# Mutational analysis of a nanobody designed against PocR

The target was the Pdu/cob regulatory protein PocR from Enterobacteriaceae.

Target sequence: MVNSFTSNTDTILVENLLTSSETDYSLSRHEKKRIAVLRYIEANLYSKLTLDSVAAHVCLSANYFSRFFKKRQGINFKTWVNQRRMHRAGELLCNTDQTIDHIARKLQYAQTSYFCRVFHATYHMSPQMYRRHR

Starting nanobody, numbered sequentially along the chain: EVQLVESGGGLVQPGGSLRLSCAASGYTSGDYSYGWYRQAPGKGREFVAAITALGITPYADSVKGRFTISRDNSKNTVYLQMNSLRAEDTAVYYCAASIISDGYYRYWGQGTQVTVSS

Here is the predicted structure of the unmutated complex.
């Protein structure tokens, strides 16, 4: 309903009215949906984010959402979320005294060892060293 | 699944500049993070610079302020601009790629030689 009074889009039940305004008429329907998805992801980095949950939020099947996201962003959904979480981890390390284990759990990493490995793959230093170099 | 080919190495005088290129081919290159590593004769391979899919760019302390990494996704190419080169920068430079969730670099190029000498 959707982008919704002005759109014939039957498969997109969208939070466009919540995340995009009608003043964004210069944007295509797909671009408005892309922006809504990105805003939702950013707002929920500390919560579970799955293909299913985000797809449901924008009223798409998980399979269609996965292809839509890859097509519009050039990066698959999991890679995007992981990268945004690593950026947020860097901010928390610099701006708070939260422990590494707490930051990992807050960002929904079940194992701190995996979080540290992905962090090192991103920043080429450990979270502890990154904090020290702030 | 990804193949990496480095180019742009050569002989340069101290204080000079070089630009290395790493051309990536194969499937799914947009999700990849890329890194540059180097190995001097008789030494271990060391990290130089990296760029993630979203553009986070860490540098080794020894090259900060002198080297700049960038990527051009339309050409599937990663660049390392090397300025103010020093003798200790002499090494074979390797391009590497991985999806970040792997936690390590999975794919490696064959390397390009950089020699800094008077």
């Amino acid at each position: 309903m959707v982008n919704s009074f002005t759109s014939n889009t039957d498969t997109i039940l969208v939070e466009n009215l919540l995340t995009s305004s009608e003043t964004d008429y210069s944007l295509s329907r797909h671009e408005k949906k892309r922006i809504a998805v990105l805003r939702y992801i950013e707002a929920n980095l500390y919560s579970k984010l799955t293909l299913d949950s985000v797809a449901a939020h924008v009223c798409l099947s998980a399979n269609y959402f996965s292809r839509f996201f890859k097509k519009r962003q050039g990066i698959n959904f999991k890679t995007w979320v992981n990268q945004r979480r690593m950026h947020r981890a860097g901010e928390l390390l610099c701006n708070t005294d939260q422990t590494i284990d707490h930051i990992a759990r807050k960002l929904q990493y079940a194992q701190t060892s995996y979080f540290c490995r992905v962090f090192h793959a991103t920043y080429h230093m450990s979270p502890q060293m990154y904090r020290r170099h702030r | 699944e990804v193949q990496l080919v480095e180019s742009g190495g050569g002989l340069v005088q101290p204080g000079g500049s070089l630009r290395l290129s790493c051309a990536a081919s194969g499937y799914t290159s947009g999700d990849y993070s890329y890194g540059w590593y180097r190995q001097a004769p008789g030494k271990g391979r060391e990290f130089v610079a990296a760029i993630t899919a979203l553009g986070i760019t860490p540098y080794a302390d020894s090259v900060k302020g002198r080297f700049t990494i960038s990527r051009d996704n339309s050409k599937n190419t990663v660049y390392l601009q090397m300025n103010s080169l020093r003798a200790e920068d002499t090494a074979v430079y390797y391009c590497a790629a991985s999806i970040i969730s792997d936690g390590y670099y999975r794919y490696w190029g064959q390397g390009t030689q950089v020699t800094v000498s008077s």

All structures were computer models, and all effects on binding were predicted from them rather than measured.

## 1. A53I and I100P

With A53I in CDR2 and I100P in CDR3, predicted affinity was much higher. A53 had only grazed the target, whereas the larger isoleucine lay against its I75 and Q83. Proline kept the contact of I100 with target A121 and added Q83 and T122, perhaps also stiffening the loop. Elsewhere, binder S98 gained a hydrogen bond to H124 and Y104 met R117, while D31 left T79. The mutations could not be credited separately, and both passed into the new parent.

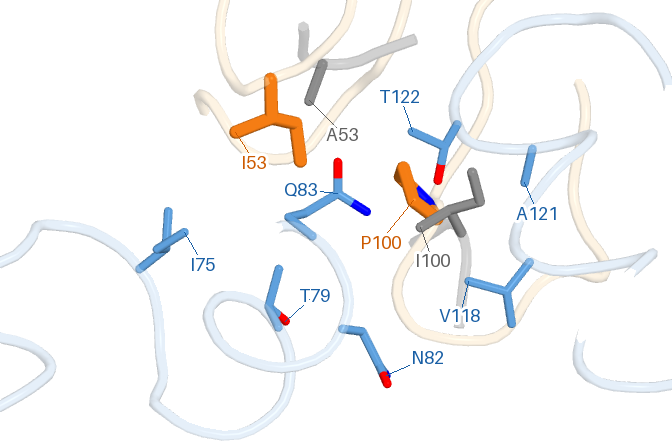
I100P and A53I near target I75, Q83, A121 and T122, with old side chains gray, new ones orange and target residues blue. Throughout, dashed lines are the polar contacts of just the one model drawn; only those that persist from model to model count as bonds in the text.

## 2. G103P

The CDR3 mutation G103P was expected to enhance affinity. Glycine had scarcely reached target R117 and A121, but the proline ring rested against helical residues Y114, R117 and V118. It probably supplied both nonpolar surface and a less flexible backbone. This design became the parent.

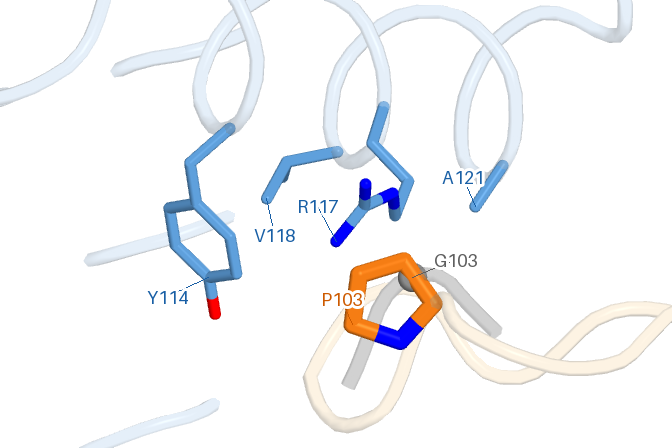
G103P beside target Y114, R117, V118 and A121.

## 3. I53T

Predicted binding was much weaker with I53T in CDR2. The parent's contacts with target I75 and Q83 gave way to a complex that could not be modelled reliably. Threonine is branched like isoleucine but smaller and polar, suggesting that this site needed hydrophobic bulk. I53 was retained.

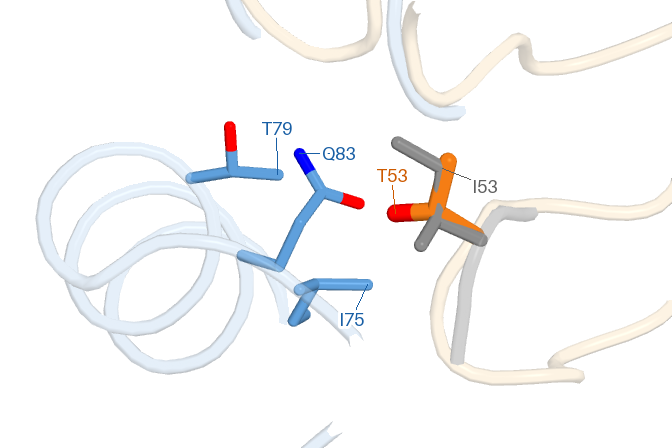
I53T near target I75, T79 and Q83, overlaid on the parent's pose.

## 4. L54R and P103L

Combining L54R in CDR2 with P103L in CDR3 made the modelled interface deteriorate sharply, and no dependable pose emerged. L54 had lain against target W80, Q83 and R84, where arginine would bring like charges together. P103L removed the ring that met Y114, R117 and V118. Either could have been responsible, and neither was kept.

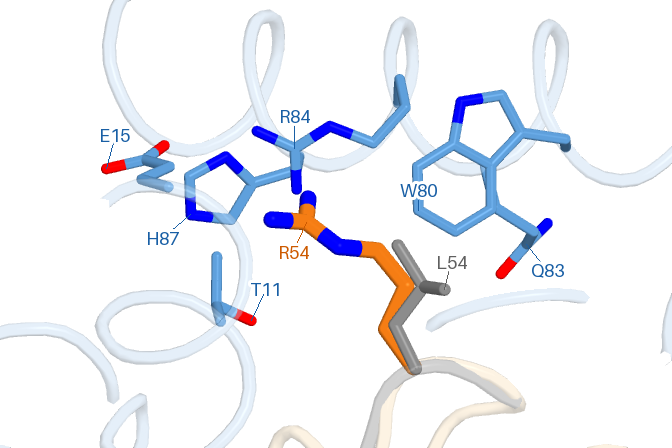
L54R near target W80, Q83 and R84, superimposed on the parent's pose.

## 5. D31Y and P100N

Predicted affinity was far lower for D31Y in CDR1 together with P100N in CDR3. The binder's placement became uncertain. Since D31 had only brushed target I75, while P100 had engaged Q83, A121 and T122, exchanging proline for a flexible, polar residue was the likelier cause, though not an isolated one. The parent stood.

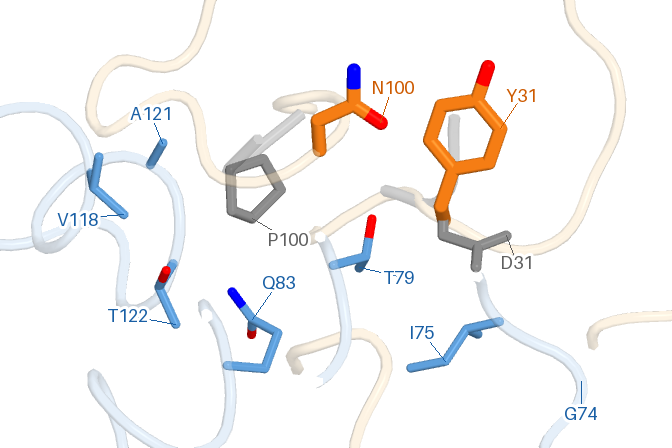
P100N and D31Y near target I75, Q83, A121 and T122, laid onto the parent's pose.

## 6. A50Q and Y59L

The CDR2 pair A50Q and Y59L was expected to reduce affinity greatly and was discarded. The small A50 had sat against target H124, whereas Y59 had been marginal, just reaching F5. Glutamine may have crowded the histidine, but without a credible pose this remained conjecture.

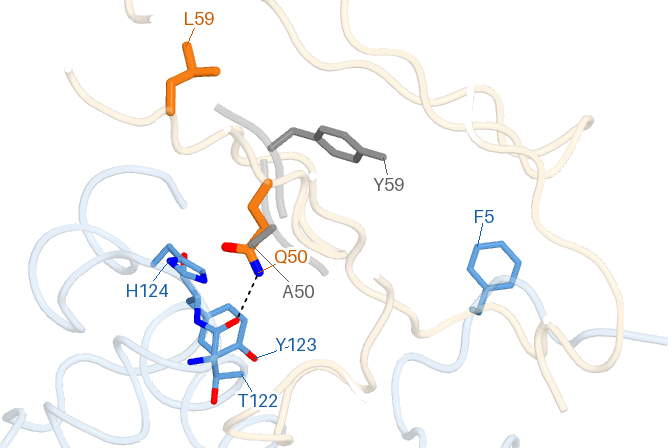
A50Q and Y59L with target F5, T122, Y123 and H124.

## 7. P100D

On its own, P100D in CDR3 gave much weaker predicted binding. No reliable arrangement replaced the proline's contacts with target Q83, A121 and T122. Aspartate would release the backbone constraint and put a charge against an uncharged patch. The result supported the suspicion about P100N in design 5, and P100 stayed.

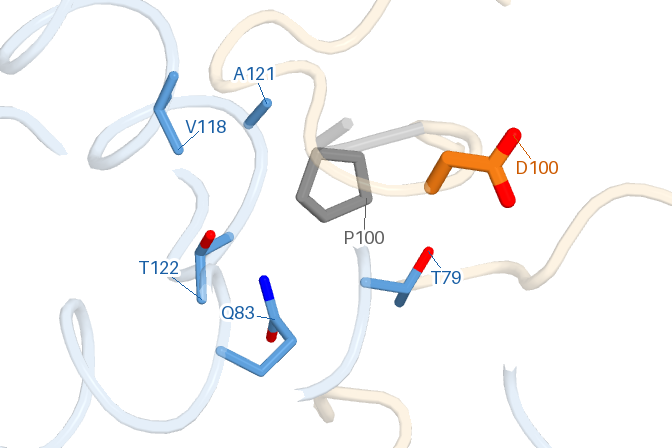
P100D near target Q83, A121 and T122, placed on the parent's pose.

## 8. I53M and I56H

With I53M and I56H, both in CDR2, predicted affinity was lower. Methionine still met target I75 and Q83, while histidine preserved the contacts of I56 with H87 and Y123 and added a hydrogen bond to H87. The contacts therefore did not explain the decline, although methionine's flexibility or the cost of burying a polar ring might have contributed. Neither mutation was adopted.

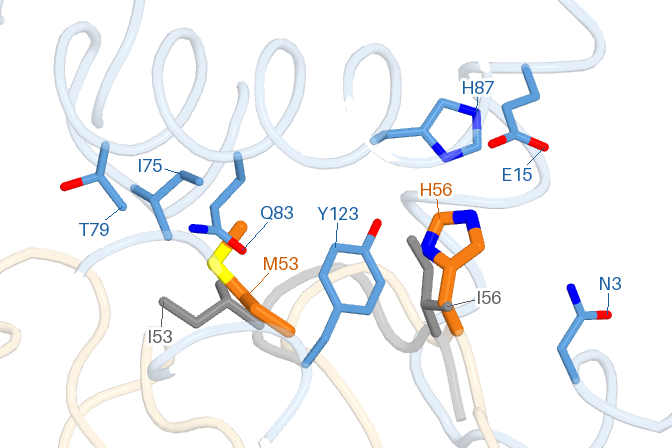
I56H and I53M with target I75, Q83, H87 and Y123.

## 9. P103L

The modelled interface deteriorated severely with P103L alone, and the CDR3 proline was kept. Its fit against target Y114, R117 and V118 was replaced by an unresolved pose. Because leucine is also nonpolar, the proline's compact shape or backbone restraint probably mattered more than hydrophobicity. This mutation could have accounted for design 4, leaving the effect of L54R unknown.

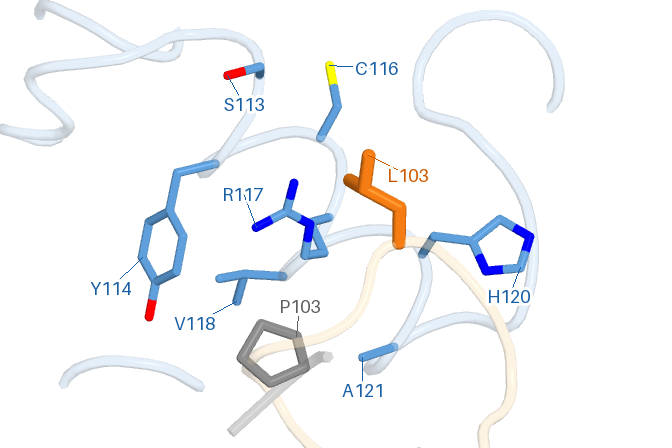
P103L near target Y114, R117 and V118, overlaid on the parent's pose.

## 10. D31V

D31V in CDR1 was expected to reduce affinity. Aspartate had only skimmed target I75, and valine made no lasting contact, but the pose shifted. Binder Y32 gained contacts with T79 and N82, including a hydrogen bond to the latter. Meanwhile, binder S33 and Y37 each lost a hydrogen bond to H124, and F47 left M125. Loosening the hold on this target loop apparently outweighed the gains, so D31 remained.

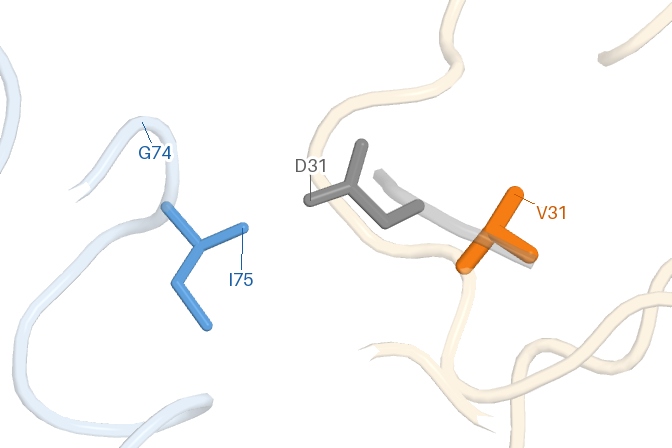
D31V beside target G74 and I75.

## 11. G55S and Y59F

Predicted binding was essentially unchanged by G55S and Y59F in CDR2. Glycine had lightly touched target S7 and D10, and serine brushed only S7. Phenylalanine lost the tyrosine's faint contact with F5. Both positions seemed peripheral enough to tolerate modest changes, and the parent was not replaced.

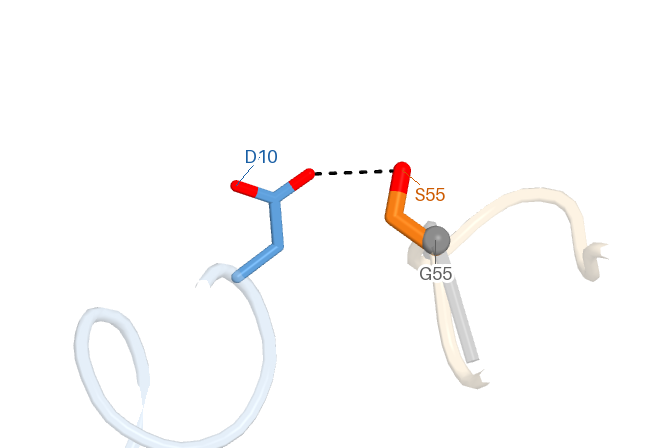
G55S beside target D10.

## 12. P58V and P100K

For P58V in CDR2 with P100K in CDR3, predicted affinity was much lower, and the design was set aside. P58 had contacted target M125, and P100 the patch of Q83, A121 and T122, but the variant could not be positioned with confidence. Given the result for P100D, the long, charged lysine was the stronger suspect.

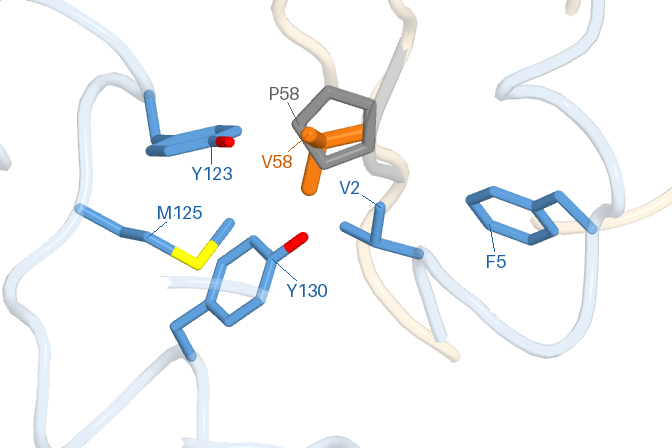
P58V near target Y123, M125 and Y130, superimposed on the parent's pose.

## 13. G35A and P103I

G35A in CDR1 and P103I in CDR3 together gave far weaker predicted binding, with no trustworthy pose. The backbone of G35 had hydrogen-bonded to target H124, where even a methyl group might intrude. However, isoleucine also displaced the proline from Y114, R117 and V118, which by analogy with P103L could have sufficed. Both parental residues were retained.

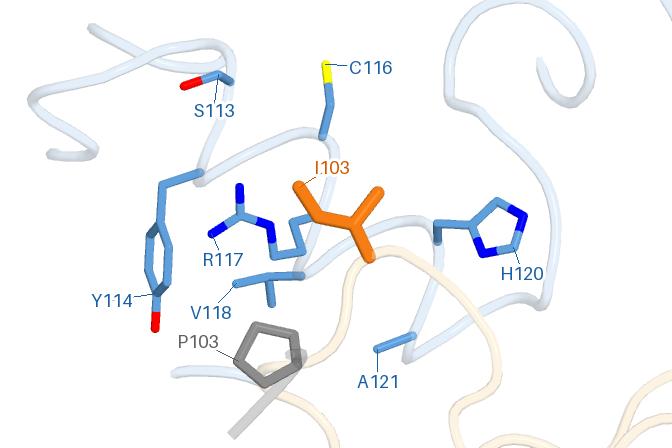
P103I near target Y114, R117 and V118, laid onto the parent's pose.

## 14. Y34H and G35L

The modelled interface deteriorated greatly with the adjacent CDR1 mutations Y34H and G35L. Y34 had been at the fringe of target H124, while G35 had bonded to it through the backbone. Leucine plausibly filled space that the histidine needed, although the pose was uncertain and Y34H could not be excluded as a cause. Neither was carried forward.

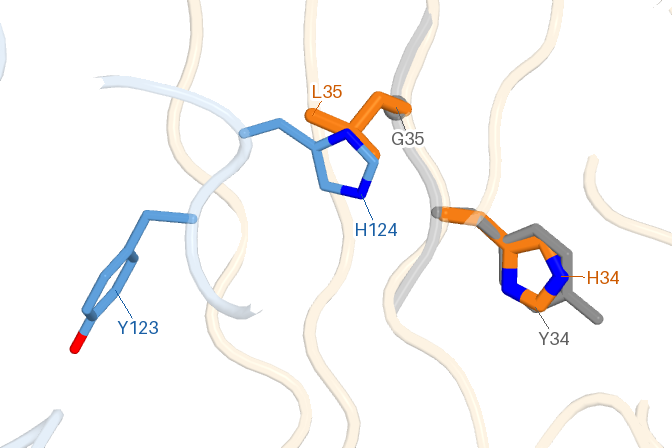
G35L and Y34H near target Y123 and H124, placed on the parent's pose.

## 15. Y34F and P58V

Predicted affinity was higher with Y34F in CDR1 and P58V in CDR2. Phenylalanine, like tyrosine, only grazed target H124. Valine maintained the proline's contact with M125 and also reached Y123, so broader hydrophobic packing was a plausible explanation, though Y34F may have contributed. The outcome further implicated P100K in design 12. Both mutations entered the parent.

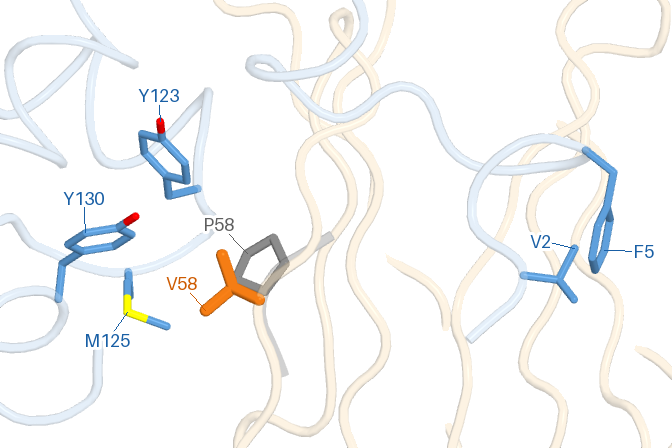
P58V with target Y123, M125 and Y130.

## 16. I56Y and S101L

Introducing I56Y in CDR2 and S101L in CDR3 left predicted affinity about the same. Tyrosine kept the contact with target H87 and added a hydrogen bond to R84. Leucine lay against K78, T79 and N82, where serine had only skimmed T79. These gains may have been offset as binder Y37 lost its hydrogen bond to the H124 backbone and P100 left Q83. The parent was retained.

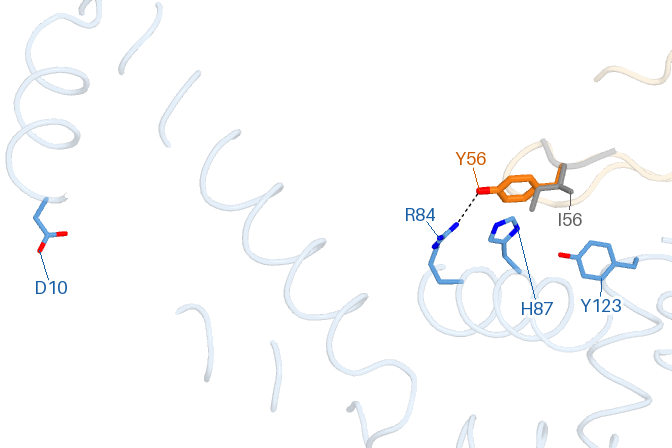
I56Y with target R84, H87 and Y123.

## 17. I56Y and I99L

Paired with I99L in CDR3, I56Y gave much weaker predicted binding. The pose shifted, and neither new residue held a stable contact, whereas I56 had met target H87 and I99 had brushed A121. Binder Y37 lost its bond to the H124 backbone, and V58 left Y123 and M125. Since I56Y had been tolerated in design 16, I99L may have altered the shape of CDR3, but it was not tested alone. The pair was dropped.

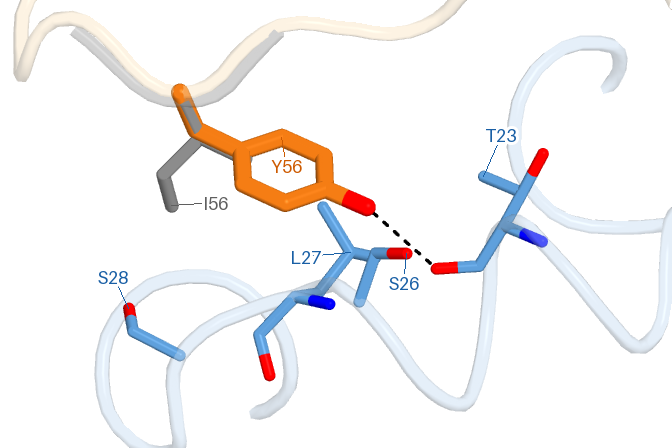
I56Y near target T23, S26, L27 and S28, with the parent laid onto the new pose.

## 18. I56Y and Y104D

The modelled interface was of similar quality with I56Y and the CDR3 mutation Y104D. Y56 again contacted target H87 and hydrogen-bonded to R84. Aspartate exchanged the packing of Y104 against target Y114 and R117 for a salt bridge with R117. Charge pairing may have compensated for the lost aromatic surface, but with no net gain the parent stood.

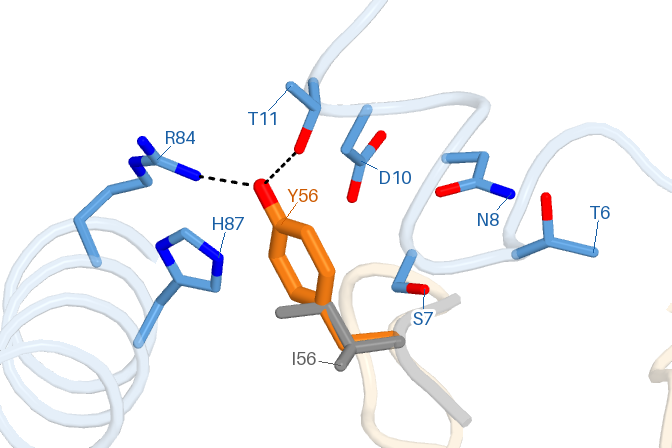
I56Y with target D10, R84 and H87.

## The preferred design and the demands of the PocR surface

Design 15 was the best overall, carrying Y34F, A53I, P58V, I100P and G103P. Its interface was modelled with confidence, and its predicted affinity was much higher than that of the starting nanobody.

Final sequence: EVQLVESGGGLVQPGGSLRLSCAASGYTSGDYSFGWYRQAPGKGREFVAAITILGITVYADSVKGRFTISRDNSKNTVYLQMNSLRAEDTAVYYCAASIPSDPYYRYWGQGTQVTVSS

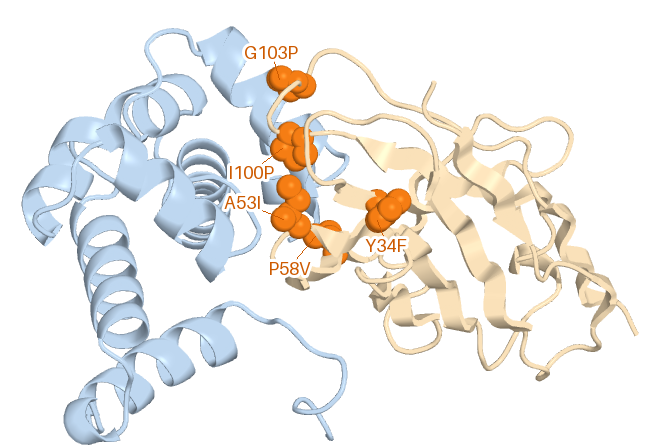
The final complex, with the target pale blue, the binder pale orange and side chains that differ from the start as orange spheres.

The predictions favored compact, rigid nonpolar residues in CDR3: proline at binder position 100 against target Q83 and A121, and proline at 103 against Y114, R117 and V118. Every design that replaced either proline fared far worse, including the single mutations P100D and P103L. Position 104 appeared more permissive, meeting R117 with either an aromatic ring or, alongside I56Y, a negative charge.

In CDR2, the models favored aliphatic side chains: I53 against target I75 and Q83, L54 against W80, Q83 and R84, I56 against H87, and V58 against Y123 and M125. The smaller, polar threonine was clearly disfavored at 53, and designs adding a hydrogen bond from position 56 brought no net predicted benefit.

Target H124 was held by hydrogen bonds from binder S33 and Y37 and by packing from F47 and A50. The predictions favored preserving this arrangement and keeping positions 35 and 50 small, although larger residues there were tested only with other mutations. They also argued against D31V and, less directly, I99L, which changed residues with little target contact yet were accompanied by a shifted pose and a looser hold on the H124 loop.